Antibody Fv designs against a BamE domain protein

The target was an outer membrane protein assembly factor BamE domain-containing protein from Planctomycetota.

Target sequence: MSQIKNLLLLCCLLLFTGCGNPITKDNYSEIKTGMTIDEVESILGTGTEQASSDASFGGISIDMKSMVWQDEEKIISITFSHDKVQSKSQIGL

Starting Fv, numbered sequentially along each chain: VH: QVQLVQSGAEVKKPGASVKVSCKASGYTSKFEFFHWVRQAPGQGLEWMGRIAPDNGYTKYAPRLQDRVTMTRDTSTSTVYMELSSLRSEDTAVYYCARDDFLIPFAMDVWGQGTTVTVSS VL: DVVMTQSPLSLPVTLGQPASISCKSSQSLLDDDDDDYLNWFQQRPGQSPRRLIYKVSERASGVPDRFSGSGSGTDFTLKISRVEAEDVGVYYCMQFETSVPTFGQGTRLEIK

Backbone model:
């Protein structure tokens, strides 16, 4: 009984390692304003940072980051402010 | 400040090919899409295609897919558009345009244009 | 392809008066998250195009606030509250909801 549970867990991990395209319209729609980078990456996988701007002036923090997820012609671009989703765009979904 | 400088005007015969270059200077990010847009004399804008940053993936307008090829040379920050089997209706100004990294597909920065004339 | 239809194609305007340009798409540009994928461009005589508006209403840097965009779904409008001489040129809408962006035919704005 315990070995069957371990085999089922291993099969689930193997199913995730060899397939699954997280760059989809449904997954894009799950991204909401206010989500953290970690929450977004749990849905879309690891993104690529395009640029960031991190500054503090007069006690006001400016923390902006742009990240991209791409699969061929499908692209999701997300801008984060203070580690939280501020806006999103897509092409090809 | 990013600037796009295109190659000079071309005069071609029907059936030939033309290759236009677009050199970027200034800040360059990993995911800056380059687009090619053309404009026939007295006509509107026609999107021809784009080339994706880093991996070189291309998407072409279906009407031109069989005749257009877009390439890039990362060492010189230059992109190219080649149009083959030229016809008189390919006479146009050819523009390259680039996205801002924060606002994808905005086409914020445009080259000066390259006039291609296909003599009949 | 998504067809973008502009009206009018020619728009003569008296200096200081408002102008309005319509753009209609053959299908909705609205996604499930209430984003409409439509940009506006201006091409002054003898110049390359420049972007005025991103996603319906967001003005590009350096674009005067007399330019405004509105609309949703299939019907969009660019407005100039008071036309100035420098506004002469051709205005294009462009959809980028699909992987193949398409432009409207253009609206030529002229001073009468």
């Amino acid at each position: 009984m315990s070995q069957i549970k371990n085999l089922l867990l291993l099969c689930c991990l193997l199913l995730f390692t060899g397939c699954g395209n997280p760059i989809t319209k449904d997954n894009y729609s799950e991204i909401k304003t206010g989500m953290t980078i970690d929450e977004v990456e749990s849905i879309l996988g690891t993104g690529t940072e395009q640029a960031s701007s991190d500054a503090s002036f007069g006690g006001i923090s400016i923390d902006m980051k742009s990240m991209v997820w791409q699969d061929e012609e499908k692209i999701i671009s997300i801008t984060f402010s203070h580690d939280k989703v501020q806006s999103k765009s897509q092409i090809g979904l | 400040q990013v600037q796009l400088v295109q190659s000079g005007a071309e005069v071609k015969k029907p059936g030939a090919s033309v290759k236009v270059s677009c050199k970027a200077s200034g800040y360059t990010s990993k995911f800056e899409f380059f687009h090619w847009v053309r404009q026939a004399p007295g006509q509107g804008l026609e999107w021809m295609g784009r080339i994706a940053p880093d991996n070189g993936y291309t998407k072409y307008a279906p009407r031109l897919q069989d005749r257009v090829t877009m390439t890039r040379d990362t060492s010189t920050s230059t992109v190219y558009m080649e149009l083959s089997s030229l016809r008189s209706e390919d006479t146009a100004v050819y523009y390259c345009a680039r996205d801002d990294f924060l606002i994808p597909f905005a086409m914020d920065v445009w080259g000066q244009g390259t006039t291609v004339t296909v003599s009949s | 392809d998504v067809v973008m239809t502009q009206s009018p194609l020619s728009l003569p305007v008296t200096l200081g008066q408002p102008a309005s340009i319509s753009c209609k798409s053959s299908q909705s540009l609205l996604d499930d998250d209430d984003d409409d994928y439509l940009n506006w461009f201006q091409q002054r005589p003898g110049q390359s195009p420049r972007r005025l508006i991103y996603k319906v209403s967001e003005r590009a840097s350096g674009v005067p606030d007399r330019f405004s965009g509105s609309g949703s779904g299939t019907d969009f409008t660019l407005k100039i509250s008071r036309v100035e001489a420098e506004d002469v040129g051709v205005y294009y809408c462009m959809q980028f909801e699909t992987s193949v962006p398409t432009f409207g035919q253009g609206t030529r704005l002229e001073i009468k």

All structures and binding changes described here were computed predictions, not laboratory measurements.

Design 1. Heavy-chain K59H+F105V (CDR-H2 and CDR-H3) was combined with light-chain T98M (CDR-L3). The starting Fv, which served as the first lead, could not be placed reliably on the target, so the old residues had no assignable contacts. With these mutations, affinity was predicted to decrease. The placement remained too uncertain to suggest why.

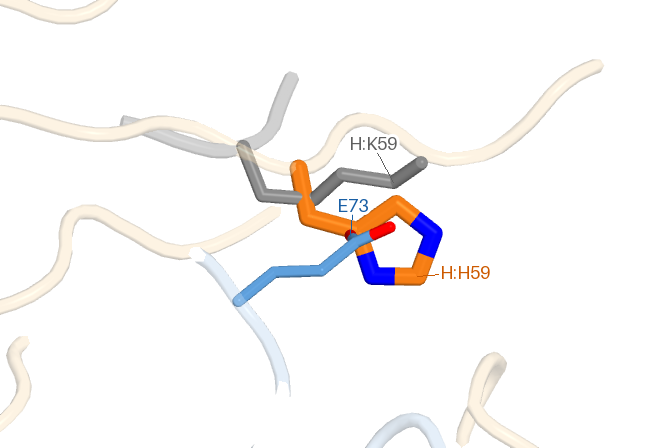
Heavy-chain K59H beside target Glu73, with the old side chain in gray, the new one in orange and the target in blue. In every panel, a dashed line is a polar contact in that particular model; only those that persist from model to model count as bonds in the text.

Design 2. Light-chain S99I replaced a CDR-L3 serine of unknown contacts. Relative to the current lead, it probably bound about the same. The larger, nonpolar side chain produced no defined binding mode and was not kept.

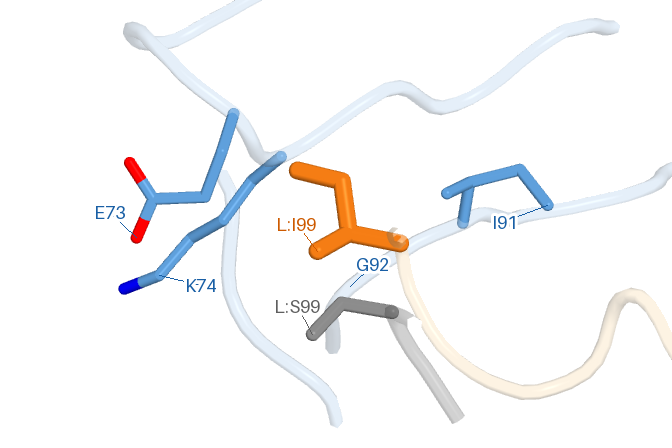
Light-chain S99I with target Glu73, Lys74, Ile91 and Gly92.

Design 3. Heavy-chain L102S (CDR-H3) and light-chain D33Q (CDR-L1) changed two residues with no established partners. The modelled complex appeared less stable than the current lead's. A hydrophobic side chain and a negative charge were gone, but without a reliable structure neither loss could be blamed.

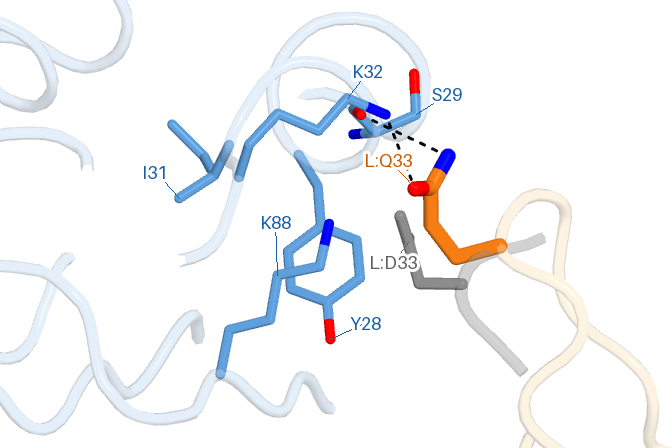
Light-chain D33Q with target Tyr28, Ser29, Lys32 and Lys88.

Design 4. Heavy-chain N55H+Y57H put histidines at two CDR-H2 positions whose contacts were unresolved. Predicted binding was reduced. The binding mode was still undefined and offered no explanation.

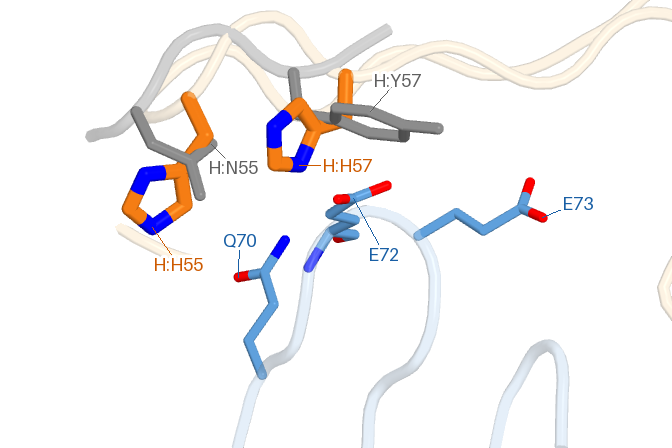
Heavy-chain N55H+Y57H with target Gln70, Glu72 and Glu73.

Design 5. Heavy-chain K30I+F31Y+Y57V+F105W altered all three heavy-chain CDRs, at residues without known partners. Computed affinity slipped. No dependable contacts emerged, and the starting Fv remained the current lead.

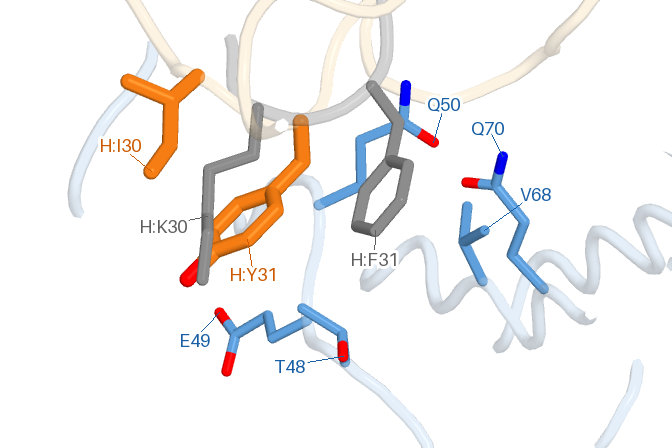
Heavy-chain K30I+F31Y with target Thr48, Gln50, Val68 and Gln70.

Design 6. Heavy-chain D54N+F101V+L102F changed one CDR-H2 and two CDR-H3 residues, also without known partners. The predicted grip was tighter than before, and this design became the current lead. The Fv now had a defined position, with heavy-chain Asn54 hydrogen-bonded to target Gln70. Heavy-chain Val101 rested against target Ile75, its backbone bonding to target Ser77 and Ser89. Heavy-chain Phe102 covered target Gln50, Ser66, Met67, Val68 and Ser77, and its backbone also bonded to target Ser89. Redistributing bulk may have let CDR-H3 settle on the target's strands, though no mutation was tested alone.

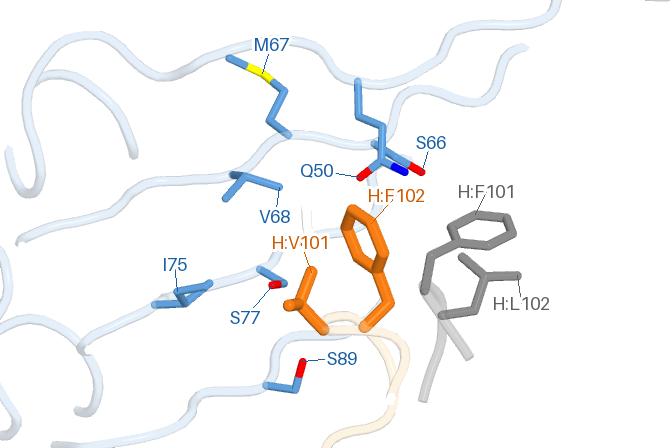
Heavy-chain F101V+L102F, with the old binder laid onto the new pose, near target Gln50, Val68, Ile75, Ser77 and Ser89.

Design 7. Heavy-chain A52I enlarged a CDR-H2 alanine that grazed target Gln70. Affinity was predicted to increase, and the mutation was kept. The isoleucine lay against target Glu73, while heavy-chain Arg50 lost its packing with target Ile91. The longer side chain probably filled space that alanine could not reach.

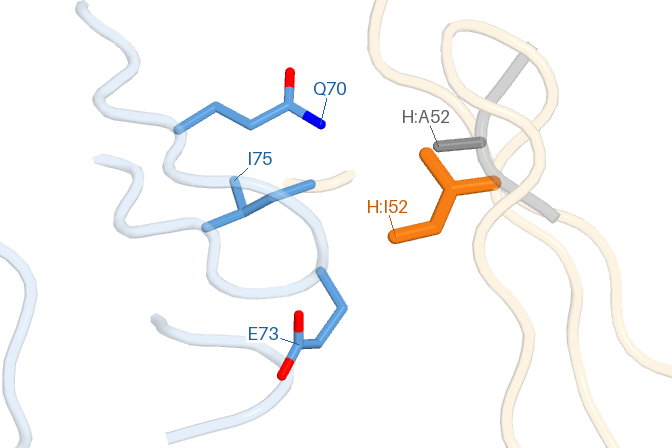
Heavy-chain A52I with target Gln70, Glu73 and Ile75.

Design 8. Heavy-chain V101I+I103Q+F105W changed CDR-H3. The valine had contacted target Ile75 and Ile91, the isoleucine had brushed target Ser89, and the phenylalanine had no lasting partner. Relative to the current lead, this design was predicted to bind worse. Heavy-chain Trp105 and Arg50 reached target Ile91, but heavy-chain Ile101 retained only the backbone bond to target Ser77. The lost packing suggested that valine fitted this site more closely.

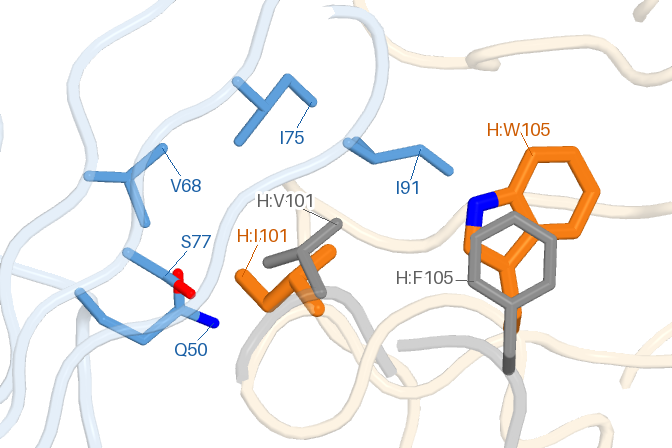
Heavy-chain V101I+F105W with target Ile75, Ser77 and Ile91.

Design 9. Heavy-chain S29Y+F33V+V101S spanned CDR-H1 and CDR-H3. The serine had skimmed target Gln50, the phenylalanine had met target Ile91, and the valine had contacted target Ile75 and Ile91. The modelled complex appeared less stable than the current lead's. Heavy-chain Tyr29 and Val33 made only glancing contacts, and the backbone of heavy-chain Ser101 bonded to target Gln50 instead of Ser77. Heavy-chain Phe31 and Arg50 gained contacts, but heavy-chain Phe102 lost target Val68, Ser77 and Ser89. Shrinking two nonpolar side chains may have unseated CDR-H3.

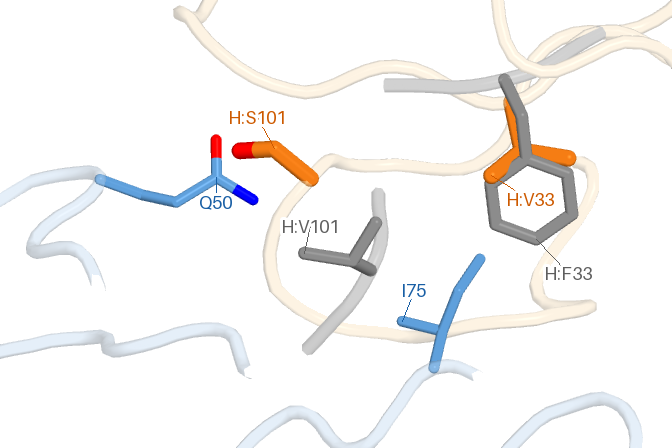
Heavy-chain F33V+V101S, with the old binder laid onto the new pose, near target Gln50 and Ile75.

Design 10. Heavy-chain F33L+F34I (CDR-H1) came with light-chain F96H (CDR-L3). Of the three, only heavy-chain Phe33 had a consistent partner, target Ile91. Predicted binding was enhanced, and all three mutations were carried forward. Heavy-chain Leu33 preserved that contact, and heavy-chain Phe31 gained packing with target Gln70. The other two new residues stayed off the target, so any contribution was probably indirect, perhaps through loop shape.

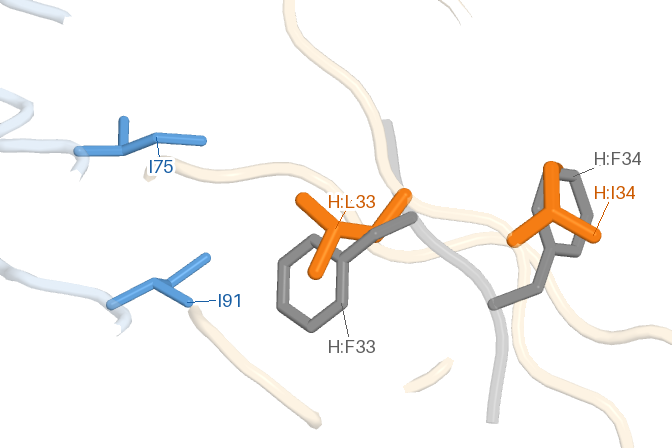
Heavy-chain F33L+F34I with target Ile75 and Ile91.

Design 11. Heavy-chain F31I+N55Q+D99E changed one residue in each heavy-chain CDR. The phenylalanine had covered target Thr48, Val68 and Gln70, the asparagine had bonded to the backbone of target Glu72, and the aspartate had grazed target Ile91. Computed affinity fell sharply. Heavy-chain Ile31 kept only target Val68, heavy-chain Gln55 bonded to target Gln70, and heavy-chain Glu99 leaned on target Ile91. The Fv shifted, gaining light-chain contacts with target Lys25, Tyr28 and Ser29 but losing hydrogen bonds from heavy-chain Ser29, Asn54 and Tyr57. Disruption of CDR-H1 and CDR-H2 probably outweighed the gains.

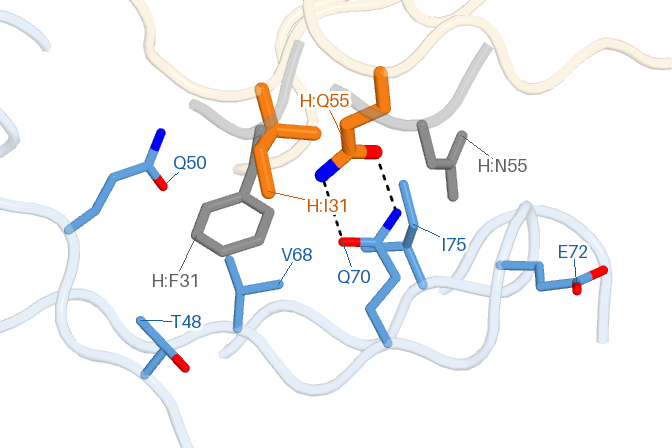
Heavy-chain F31I+N55Q with target Thr48, Val68, Gln70 and Glu72.

Design 12. Light-chain D36L+E97L replaced acidic residues in CDR-L1 and CDR-L3, neither in regular contact with the target. The predicted grip was tighter, making this the current lead. Neither leucine engaged the target, but light-chain Asp31 and Asp33 formed salt bridges with target Lys25, and the latter aspartate also met target Tyr28. Reduced charge crowding may have helped the aspartate-rich CDR-L1 settle against the target's helix.

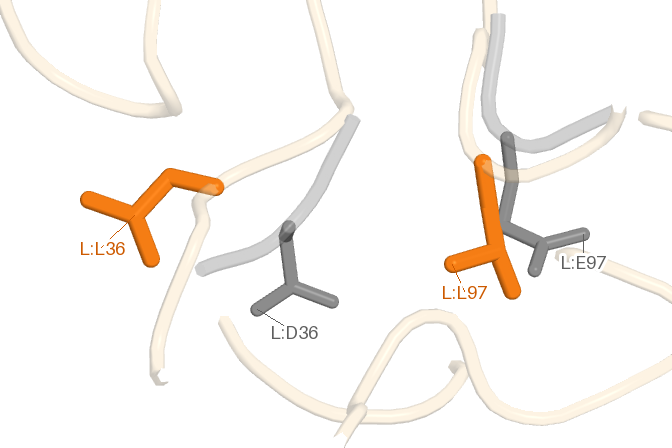
Light-chain D36L+E97L, with no target residue near enough to be drawn.

Design 13. Heavy-chain F31Y+D99E+F105W changed the CDR-H1 ring lying on target Thr48, Gln50 and Val68, plus two CDR-H3 residues without stable contacts. Affinity was predicted to decrease. Heavy-chain Tyr31 lost target Thr48, heavy-chain Glu99 only brushed target Ile91, and the tryptophan found no partner. Light-chain Asp35 also came away from target Tyr28. The added bulk apparently cost contacts while providing little in return.

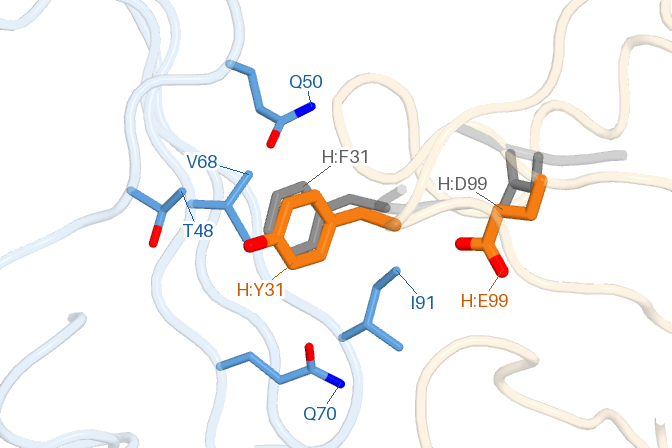
Heavy-chain F31Y+D99E with target Thr48, Gln50, Val68 and Ile91.

Design 14. Heavy-chain I52M+N54Y (CDR-H2) came with light-chain Y37G (CDR-L1). The isoleucine had rested on target Glu73, the asparagine had bonded to target Gln70, and the tyrosine had skimmed target Lys25 and Gln90. This design was expected to bind worse than the current lead. Heavy-chain Met52 moved to target Gln70, and the other two new residues made no lasting contact. Despite new contacts from heavy-chain Leu33, Arg50 and Asn55, the hold of heavy-chain Asn55 and Tyr57 on the target's Glu72–Glu73 loop was lost, a plausible cause of the decline.

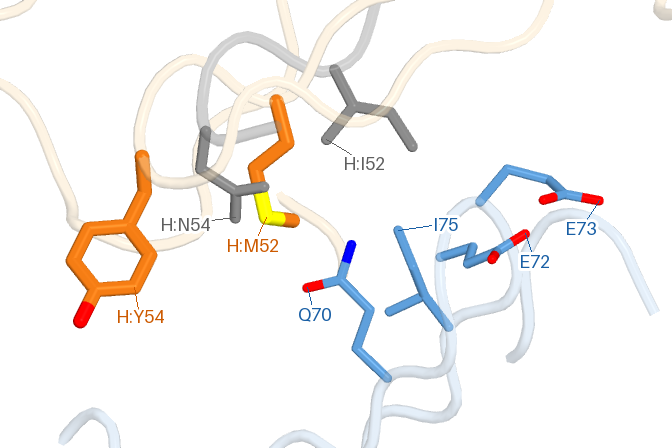
Heavy-chain I52M+N54Y with target Gln70, Glu72, Glu73 and Ile75.

Design 15. Heavy-chain F31Y was paired with light-chain S99L. The phenylalanine had covered target Thr48, Gln50 and Val68, while the serine had no regular partner. The modelled complex appeared much less stable than the current lead's. The tyrosine kept the ring's contacts, the leucine reached target Gly92, and heavy-chain Ile52 gained target Ile75. Light-chain Asp35 again lost target Tyr28, but the contacts did not explain so large a drop.

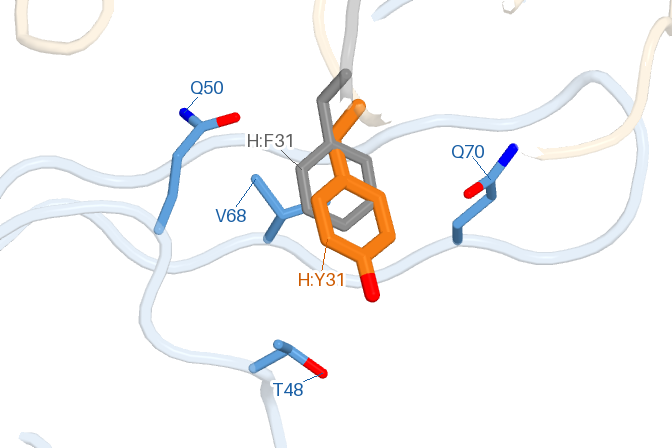
Heavy-chain F31Y with target Thr48, Gln50, Val68 and Gln70.

Design 16. Heavy-chain K30I+P53F+F102I, one mutation per CDR, came with light-chain T98Q. The lysine had grazed target Gln50, and the phenylalanine had covered target Gln50, Ser66, Met67, Val68 and Ser77. The proline and threonine had no stable contacts. Computed affinity climbed, and all four mutations were kept. Heavy-chain Ile102 sat against target Ser52, Phe57 and Ser66 and retained its backbone bond to target Ser89, although heavy-chain Val101 lost its own. The backbones of heavy-chain Ile30, Phe31 and Asp100 now bonded to target Gln50, where heavy-chain Ser29 traded a hydrogen bond for packing. Heavy-chain Phe53 and light-chain Gln98 stayed off the target. Removing the CDR-H3 ring may have freed target Gln50 for these bonds, but that mutation was not isolated.

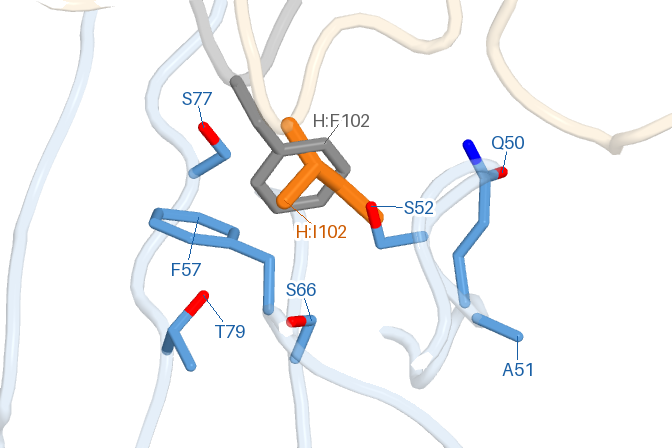
Heavy-chain F102I with target Gln50, Ser52, Phe57 and Ser66.

Design 16 was the best overall, with a confidently modelled interface and far better predicted binding than the starting Fv. It carried the mutations of designs 6, 7, 10, 12 and 16.

Final Fv: VH: QVQLVQSGAEVKKPGASVKVSCKASGYTSIFELIHWVRQAPGQGLEWMGRIIFNNGYTKYAPRLQDRVTMTRDTSTSTVYMELSSLRSEDTAVYYCARDDVIIPFAMDVWGQGTTVTVSS VL: DVVMTQSPLSLPVTLGQPASISCKSSQSLLDDDDDLYLNWFQQRPGQSPRRLIYKVSERASGVPDRFSGSGSGTDFTLKISRVEAEDVGVYYCMQHLQSVPTFGQGTRLEIK

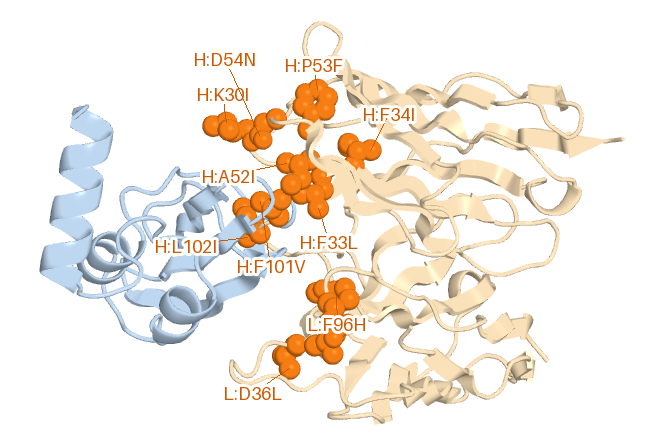
The final complex, with the target in pale blue, the binder in pale orange and side chains that differ from the start as orange spheres.

The predictions favored medium-sized nonpolar side chains over the target's strands: heavy-chain Leu33 on target Ile91, heavy-chain Val101 on target Val68, Ile75 and Ile91, and heavy-chain Ile102 reaching from target Ser66 to Phe57. Heavy-chain Phe31 supplied a ring across target Thr48, Gln50, Val68 and Gln70, while the heavy-chain backbone bonded to target Gln50, Ser77 and Ser89.

Around this center, they favored short amides at heavy-chain Asn54 and Asn55 for target Gln70 and Glu72, with heavy-chain Ile52 and Tyr57 against target Glu73. Heavy-chain Asp100 and Asp108 hydrogen-bonded to target Ser53. Acidic light-chain residues suited positions with a partner, as Asp33 had in target Lys25 and Lys88 and Asp35 had in target Tyr28, whereas leucines were jointly preferred at light-chain positions 36 and 97.

The predictions disfavored every design that replaced heavy-chain Phe31, Asn55, Tyr57, Asp99, Val101 or Phe105, or put serine at heavy-chain position 102. Those mutations always came with others, so the case against each one remained tentative.